# Fitting a helical minibinder to a TLDc domain

The site is built largely from loops and strands, with aromatic rings set among charged and polar side chains. The chemical problem is to cover the rings without stranding a charge or burying a polar group that has no partner. The target is a TLDc domain-containing protein from Stylonychia lemnae, and the binder is a 63-residue helical miniprotein.

Target sequence: MEKDRPNYLEFRRLIDFHLEQISSIKTVKNKLLPITGETNLIYKASRDGYTASSFHQKCDNQGPTISFILSEPGQVFGGYTSISWTSPGAYIEDAAAFIFNLTKNSLHNQYQNFEKGVIHNHTNLMIFGRGHDIFINNNCNYDNAYNTCDLGGTYMPPQGLKFRDSQAQEYLAGTYCFKVIEIEVYQVKS

Starting binder: MIELTEEQKEAMLELKEAYKEKVKNGKLKHFKDIWRDFVEEILGMDWDDIVEYFNKFKDFFES

In silico complex, binder last:
């Protein structure tokens, strides 16, 4: 939408900046995202569709991936998993998984409920964490998709916030329940 | 399949009516919190275990 254009340009700027740091073989001072490798775009919601089926068609069985999400409020956030996405329901313990907010320049490592670091389901795009730190549902660009963030279930909230505090719920996407404007998923090959 | 008691059916219908009022008032985030409480307190289920059924319940509440 036209009102989302400034946020989309910032989304592009933030992603390109961090992808360059990820692909750099030199030591990068103050690097936020603690992964290194070649990145290849495998899914883009505005290109491929905002459905769970389009996400899984492109992202299943592709090895490690980093996902970037632009919320309607304008936050750029996402997550990394070292385990291939799959469609059947599954709880995934992935010690390498983390989530982040690029707009706020924060990294959130797991601190509890590690067995649900990543959750797979055929009716969702991505789910990170117990309770669910990030929950992206089918048709994620609709008002009634009920995409939500609840930071603190598995991934550490900002200092002074706890799981289910309203500020923790609003931290990643700007609001607890939100529309997705864009998603880009990159395969990461070390 | 979930089999509900008559008390659970009544509670589910009350949640459906509360949901309709929150949708009218633009308070969509309250639905997922109310539904989480229903699943955990009324059905006695773990919220994380119902992910597969989430869209089925959503469709019921929006019908």
């Amino acid at each position: 939408m036209e009102k989302d254009r400034p946020n989309y340009l910032e989304f592009r700027r933030l992603i390109d900046f961090h992808l360059e740091q990820i692909s750099s073989i030199k030591t990068v001072k103050n690097k936020l995202l603690p992964i290194t490798g070649e990145t290849n775009l495998i899914y883009k919601a505005s290109r491929d569709g905002y459905t769970a089926s389009s996400f899984h068609q492109k992202c299943d069985n592709q090895g490690p991936t980093i996902s970037f999400i632009l919320s309607e409020p304008g936050q750029v956030f996402g997550g990394y998993t070292s385990i291939s996405w799959t469609s059947p329901g599954a709880y995934i313990e992935d010690a390498a998984a983390f989530i982040f907010n690029l707009t706020k320049n924060s990294l959130h490592n797991q601190y509890q409920n590690f067995e649900k670091g990543v959750i797979h389901n055929h009716t969702n795009l991505m789910i990170f964490g117990r309770g669910h730190d990030i929950f992206i549902n089918n048709n994620c660009n609709y008002d009634n998709a009920y995409n939500t963030c609840d930071l603190g279930g598995t991934y550490m909230p900002p200092q002074g916030l706890k799981f289910r505090d309203s500020q923790a719920q609003e931290y990643l996407a700007g609001t607890y329940c939100f529309k997705v404007i864009e998603i880009e998923v990159y395969q990461v090959k070390s | 399949m979930i089999e509900l008691t008559e008390e659970q059916k009544e509670a589910m219908l009350e949640l459906k009516e509360a949901y309709k009022e929150k949708v009218k008032n633009g308070k969509l985030k309250h639905f997922k919190d109310i539904w989480r409480d229903f699943v955990e307190e009324i059905l006695g289920m773990d919220w994380d275990d119902i992910v597969e059924y989430f869209n089925k319940f959503k469709d019921f509440f929006e019908s």

Structures and binding outcomes here all come from computational prediction, with nothing measured at the bench. Each variant is made from the best design so far, the baseline, and compared with it. Changes are always to the binder, and residues numbered above 63 belong to the target. The starting binder cannot be placed on the target with confidence.

## Helix 3 and its neighbours

Applied to the baseline, D46G with E52D is predicted to disfavor binding. The binder loses an acid from the loop before helix 3, and another within the helix is shortened. Neither design docks convincingly, so no contact explains the result.

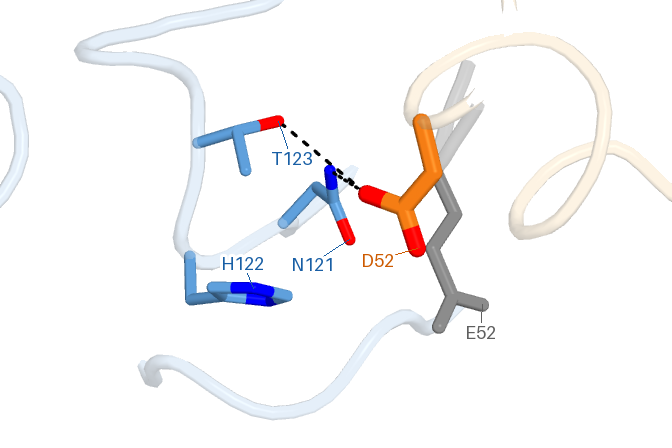
E52D near the target's Asn121, His122 and Thr123, with the old side chain gray, the new one orange and target residues blue, as in all close-ups. Dashes in these pictures mark polar contacts in a single prediction; some don't hold up in repeat predictions, and the text doesn't count them.

D48G with F54H is computed to be unfavorable for binding. Both lie in helix 3, where glycine tends to loosen the fold and histidine replaces a hydrophobic ring with a polar one. The placement remains uncertain.

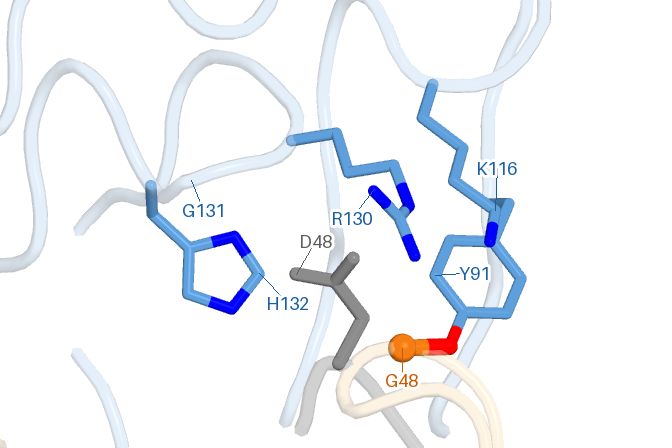
D48G with the target's Tyr91, Lys116, Arg130 and His132.

I2L, I34K and R36K together may leave the binder less potent in the prediction. The first is a conservative swap near the N terminus, while the others put lysines into helix 2, one in place of a hydrophobic residue. There is no reliable interface to interpret.

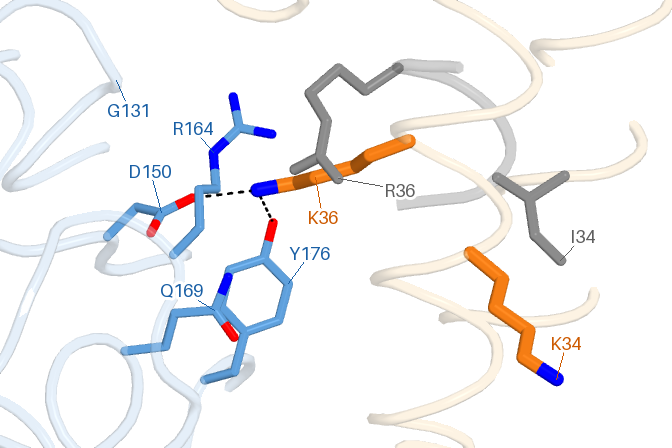
R36K and I34K with the target's Asp150, Arg164 and Tyr176.

Predicted binding after D48E, D49L and V51L is tentatively reduced. Helix 3 gains bulk and loses a charge, but still finds no definite seat.

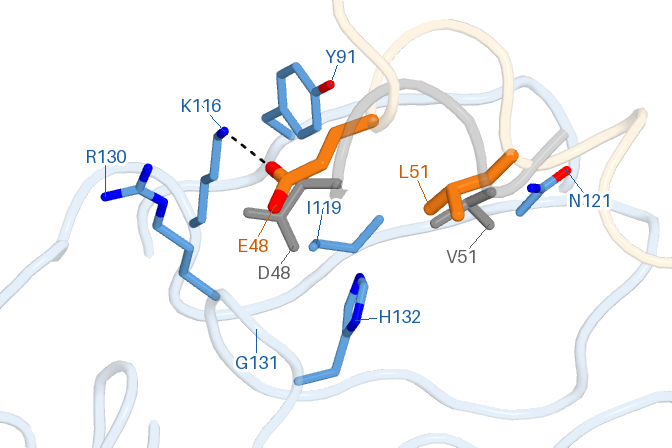
D48E and V51L with the target's Tyr91, Lys116, Asn121, Arg130 and His132.

Given F31Y, R36E and D48G, the binder is expected to bind worse. Helix 2 gains a hydroxyl and has a charge reversed, and helix 3 again takes a glycine. The orientation is unresolved, leaving the cause open.

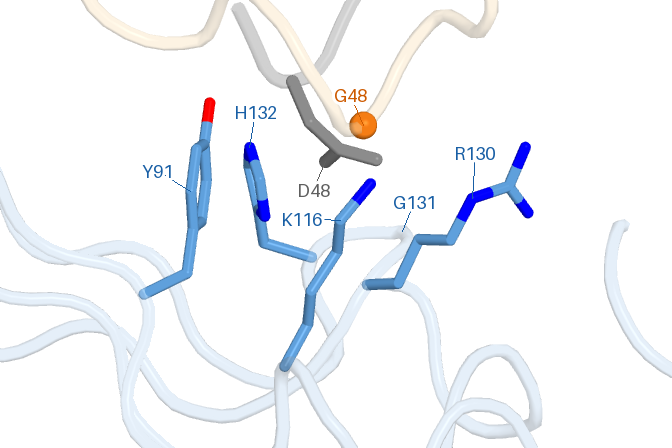
D48G beside the target's Lys116, Arg130, Gly131 and His132.

In this binder, D48P with E52N reduces modelled binding. Helix 3 gives up two acids and acquires a proline, which restricts the backbone. No dependable contacts emerge.

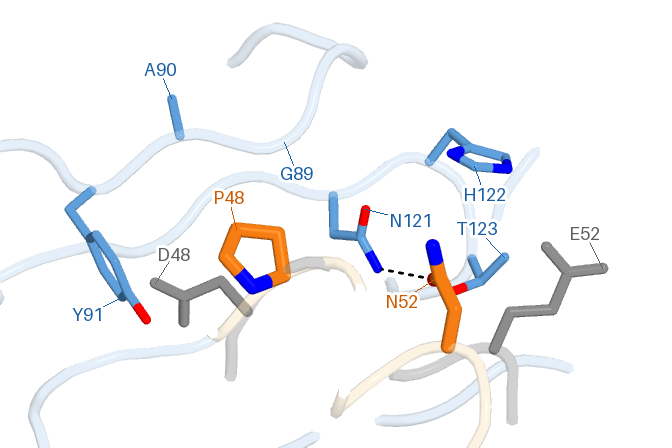
D48P and E52N with the target's Tyr91, Asn121 and Thr123, the old binder laid onto the new pose.

The combination of D33L, R36I and W47P disfavors binding in the calculation. It makes helix 2 greasier and removes a large indole from the start of helix 3. This variant also fails to dock clearly, and the starting design remains the baseline.

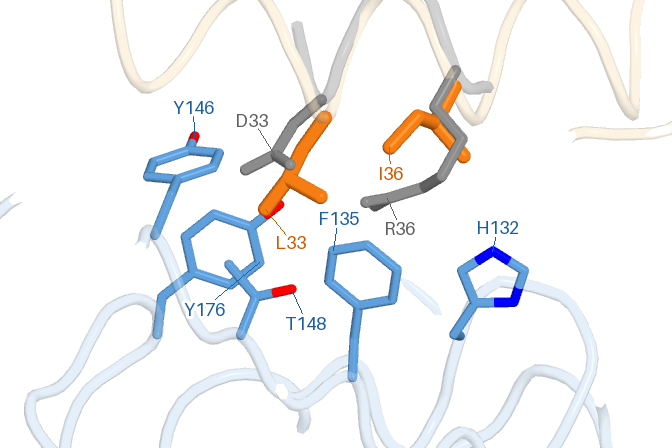
R36I and D33L with the target's Phe135, Tyr146 and Tyr176, the old binder laid onto the new pose.

Y19H, D46E and E52P are together predicted to be favorable for binding. A defined pose appears, in which the binder's Glu46 forms a salt bridge with the target's Arg130, plausibly helped by glutamate's extra methylene. His19, in helix 1, only grazes Tyr146, and Pro52 brushes Asn121. Such light contacts explain little, and the credit cannot be divided. All three changes enter the baseline.

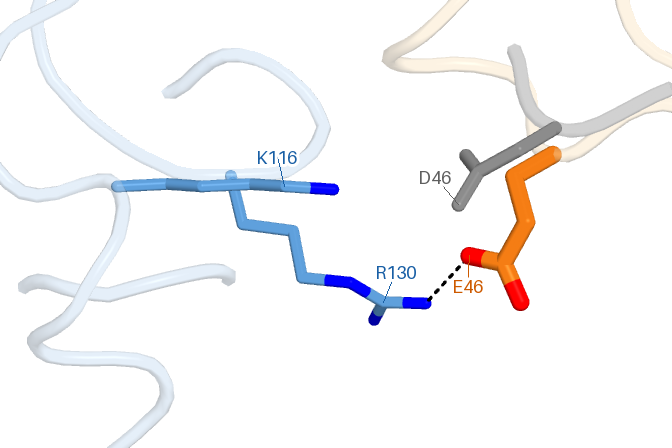
D46E with the target's Lys116 and Arg130.

## The contacts around Phe135 and Tyr146

D49E, V51S and F54V may render the binder less potent, as modelled. In the baseline, Asp49 hydrogen-bonds to Tyr91, Val51 rests against Asn121, Ile127 and His132, and Phe54 lies on Phe135, Asn137 and Tyr146. The variant loses its defined pose. A small polar serine seems a poor substitute for valine beside Ile127, though that change is not tested alone.

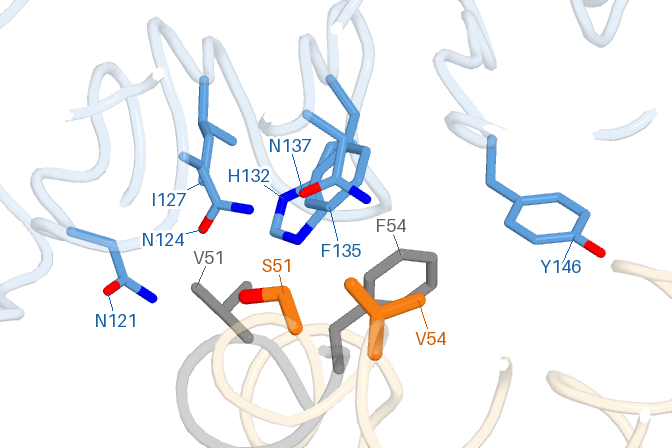
V51S and F54V with the target's Ile127, His132, Phe135 and Tyr146.

Computed binding after F54L, K58V and E62K is sharply reduced. All three original helix 3 residues touch Tyr146, and Glu62 also hydrogen-bonds to it. Replacing Glu62 with lysine should remove a repulsion from the target's Asp143, yet the pose becomes uncertain. Disturbing so much of the tyrosine's surroundings at once may outweigh that relief.

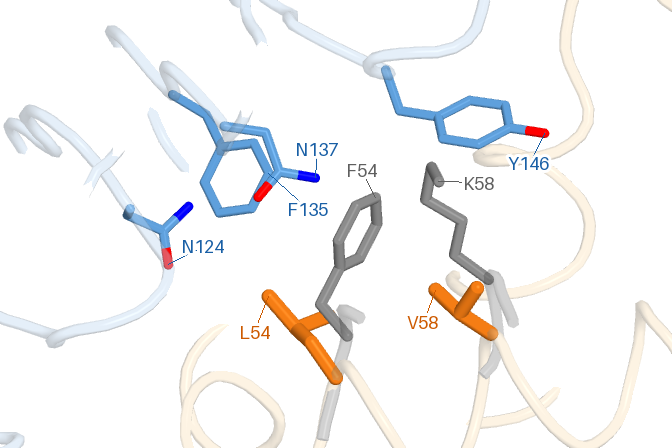
F54L and K58V with the target's Phe135, Asn137 and Tyr146.

Given K32M and F54V, the binder is expected to bind far better. Lys32, in helix 2, lies against Phe135 and Thr148 and hydrogen-bonds to the latter, whereas Met32 packs against Tyr176. Val54 keeps only the Phe135 contact. The binder's Leu28 moves from Ala145 to Tyr146 and Cys177, and Lys29 reaches Tyr176. The repulsion between Glu62 and Asp143 disappears, as does a hydrogen bond from Asn55 to Thr123.

Methionine is flexible like lysine but has no charge to bury, which may let helix 2 settle onto this aromatic surface. F54V also appears in an earlier losing variant, so its own contribution is unclear. Both changes are carried forward.

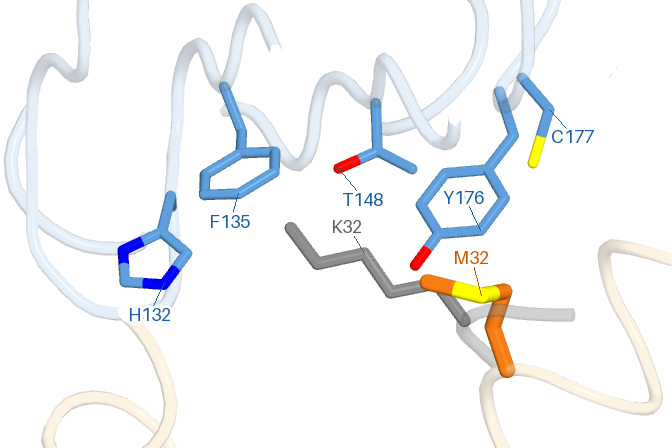
K32M with the target's Phe135, Thr148, Tyr176 and Cys177.

## Helix 2, Tyr176 and Arg164

In this binder, K22L, D33L and D49E boost predicted binding. Asp33 has no steady partner, but Leu33 packs against Tyr176, a natural pairing of aliphatic side chain and ring. Met32 shifts from Tyr176 to Tyr146, and the binder's Glu40 gains a salt bridge with Arg164. Glu49 merely skims Tyr91, and Asp48 takes over that hydrogen bond while giving up those to His132 and the Gly131 backbone. Position 22, in helix 1, makes no lasting target contact before or after.

Leu33 is the most plausible contributor, although both D33L and D49E also occur in earlier losing combinations, so context seems to matter. All three join the baseline.

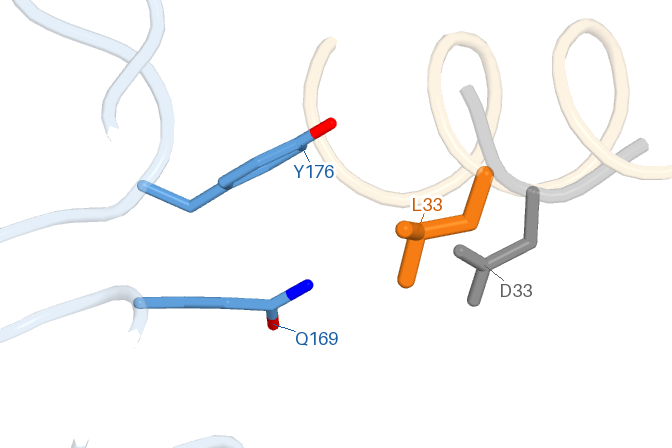
D33L with the target's Gln169 and Tyr176.

Applied to the baseline, R36K, E46L and E49Q are predicted to disfavor binding strongly. The binder's Arg36 forms a salt bridge with Asp150 and lies against Arg164 despite their like charges. Lysine keeps the charge but lacks the flat guanidinium that suits such packing. Leucine cannot replace the Glu46 salt bridge to Arg130, while Glu49 has little contact to lose. The pose becomes unreliable, perhaps because both bridges are disturbed together.

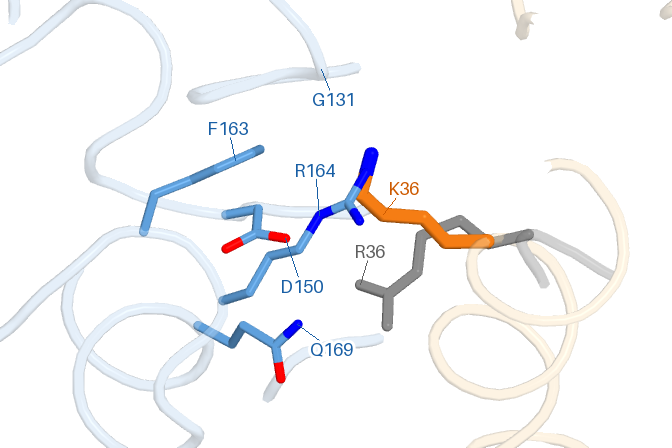
R36K with the target's Asp150 and Arg164, the variant laid onto the earlier design's pose.

F31L, M32F and F61I are computed to be highly unfavorable for binding, and the binder no longer docks clearly. Phe31 and Phe61 only brush Tyr146, whereas Met32 fits against both Tyr146 and Cys177. A rigid ring may not fit where methionine does, or the two lost phenylalanines may support the binder's own fold.

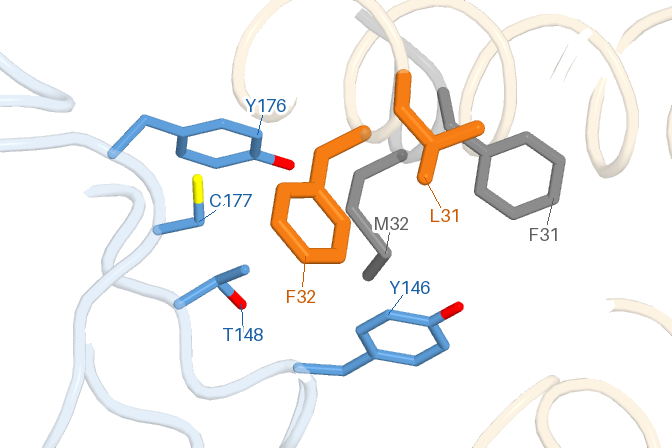
M32F and F31L with the target's Tyr146, Tyr176 and Cys177.

R36M with E40V may make the binder much less potent, according to the prediction. These helix 2 changes remove the charges that pair with Asp150 and Arg164, and no trustworthy pose remains. Relieving the repulsion between Arg36 and Arg164 apparently does not make up for offering hydrophobic side chains to two charged partners.

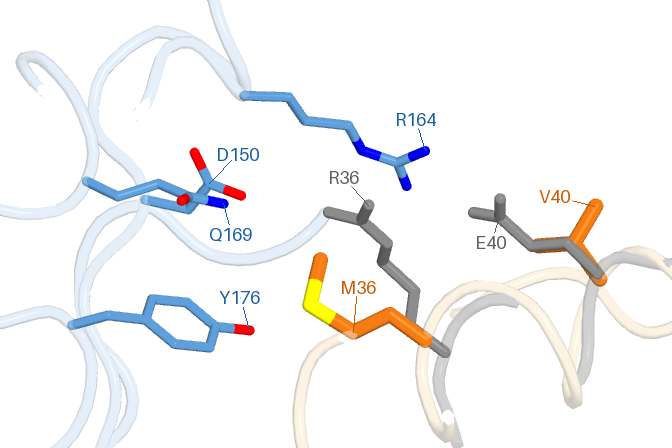
R36M and E40V with the target's Asp150 and Arg164, the variant laid onto the earlier design's pose.

## The polar contacts of helix 3

Modelled binding after D48N and N55D is greatly reduced. The binder's Asp48 forms salt bridges with Lys116 and Arg130, hydrogen-bonds to Tyr91 and touches His132. Neutral Asn48 keeps only packing against Arg130. Asn55 hydrogen-bonds to Asn137 and the Thr123 backbone, while Asp55 merely touches Thr123, perhaps because a carboxylate cannot donate a hydrogen bond. Trp47 also loses contact with Gly131, and Lys58 with Ala145. Both swaps preserve shape, so charge and hydrogen bonding are the likely causes.

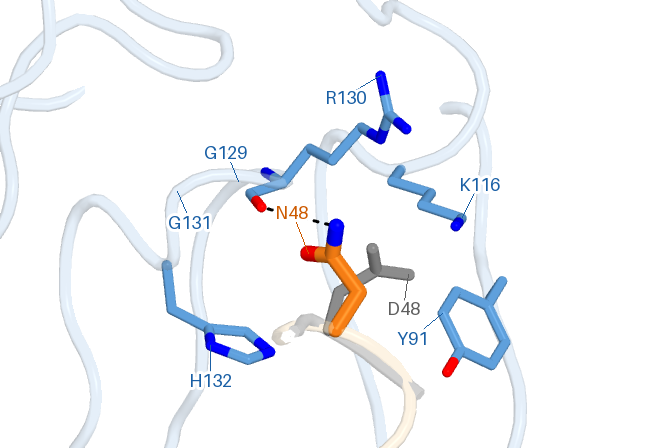
D48N with the target's Tyr91, Lys116, Arg130 and His132.

## The assembled interface

The best design carries Y19H, K22L, K32M, D33L, D46E, D49E, E52P and F54V. It is predicted to bind far better than the starting binder, with a confidently modelled interface.

Final binder: MIELTEEQKEAMLELKEAHKELVKNGKLKHFMLIWRDFVEEILGMEWDEIVPYVNKFKDFFES

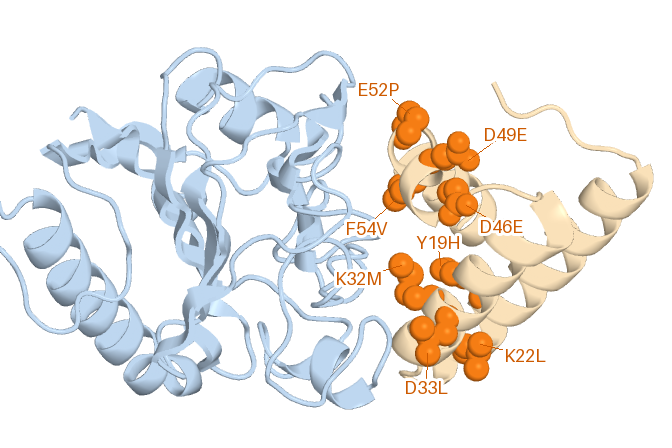
The final complex, with the target pale blue, the binder pale orange and side chains that differ from the start as orange spheres.

The predictions favor hydrophobic packing by helix 2 over the target's Tyr146, Tyr176 and Cys177, using leucines at binder positions 28 and 33 and a flexible methionine at 32. Tyr146 is further enclosed by Trp35, Lys58 and a hydrogen bond from His19. On helix 3, valines at 51 and 54 suit Ile127 and Phe135, and Trp47 rests against Gly131.

Around this packing, they favor matched polar groups: acids at 46 and 48 for Arg130 and Lys116, arginine at 36 for Asp150, glutamate at 40 for Arg164, lysine at 29 for Glu170, and an amide at 55 for Asn137 and the Thr123 backbone.

They argue against neutralizing the salt bridges at 36, 40, 46 and 48, placing a charge or rigid ring at 32, serine at 51, or an acid at 55. Because every variant combines changes, these preferences are inferences, best supported where the modelled contacts and outcomes agree.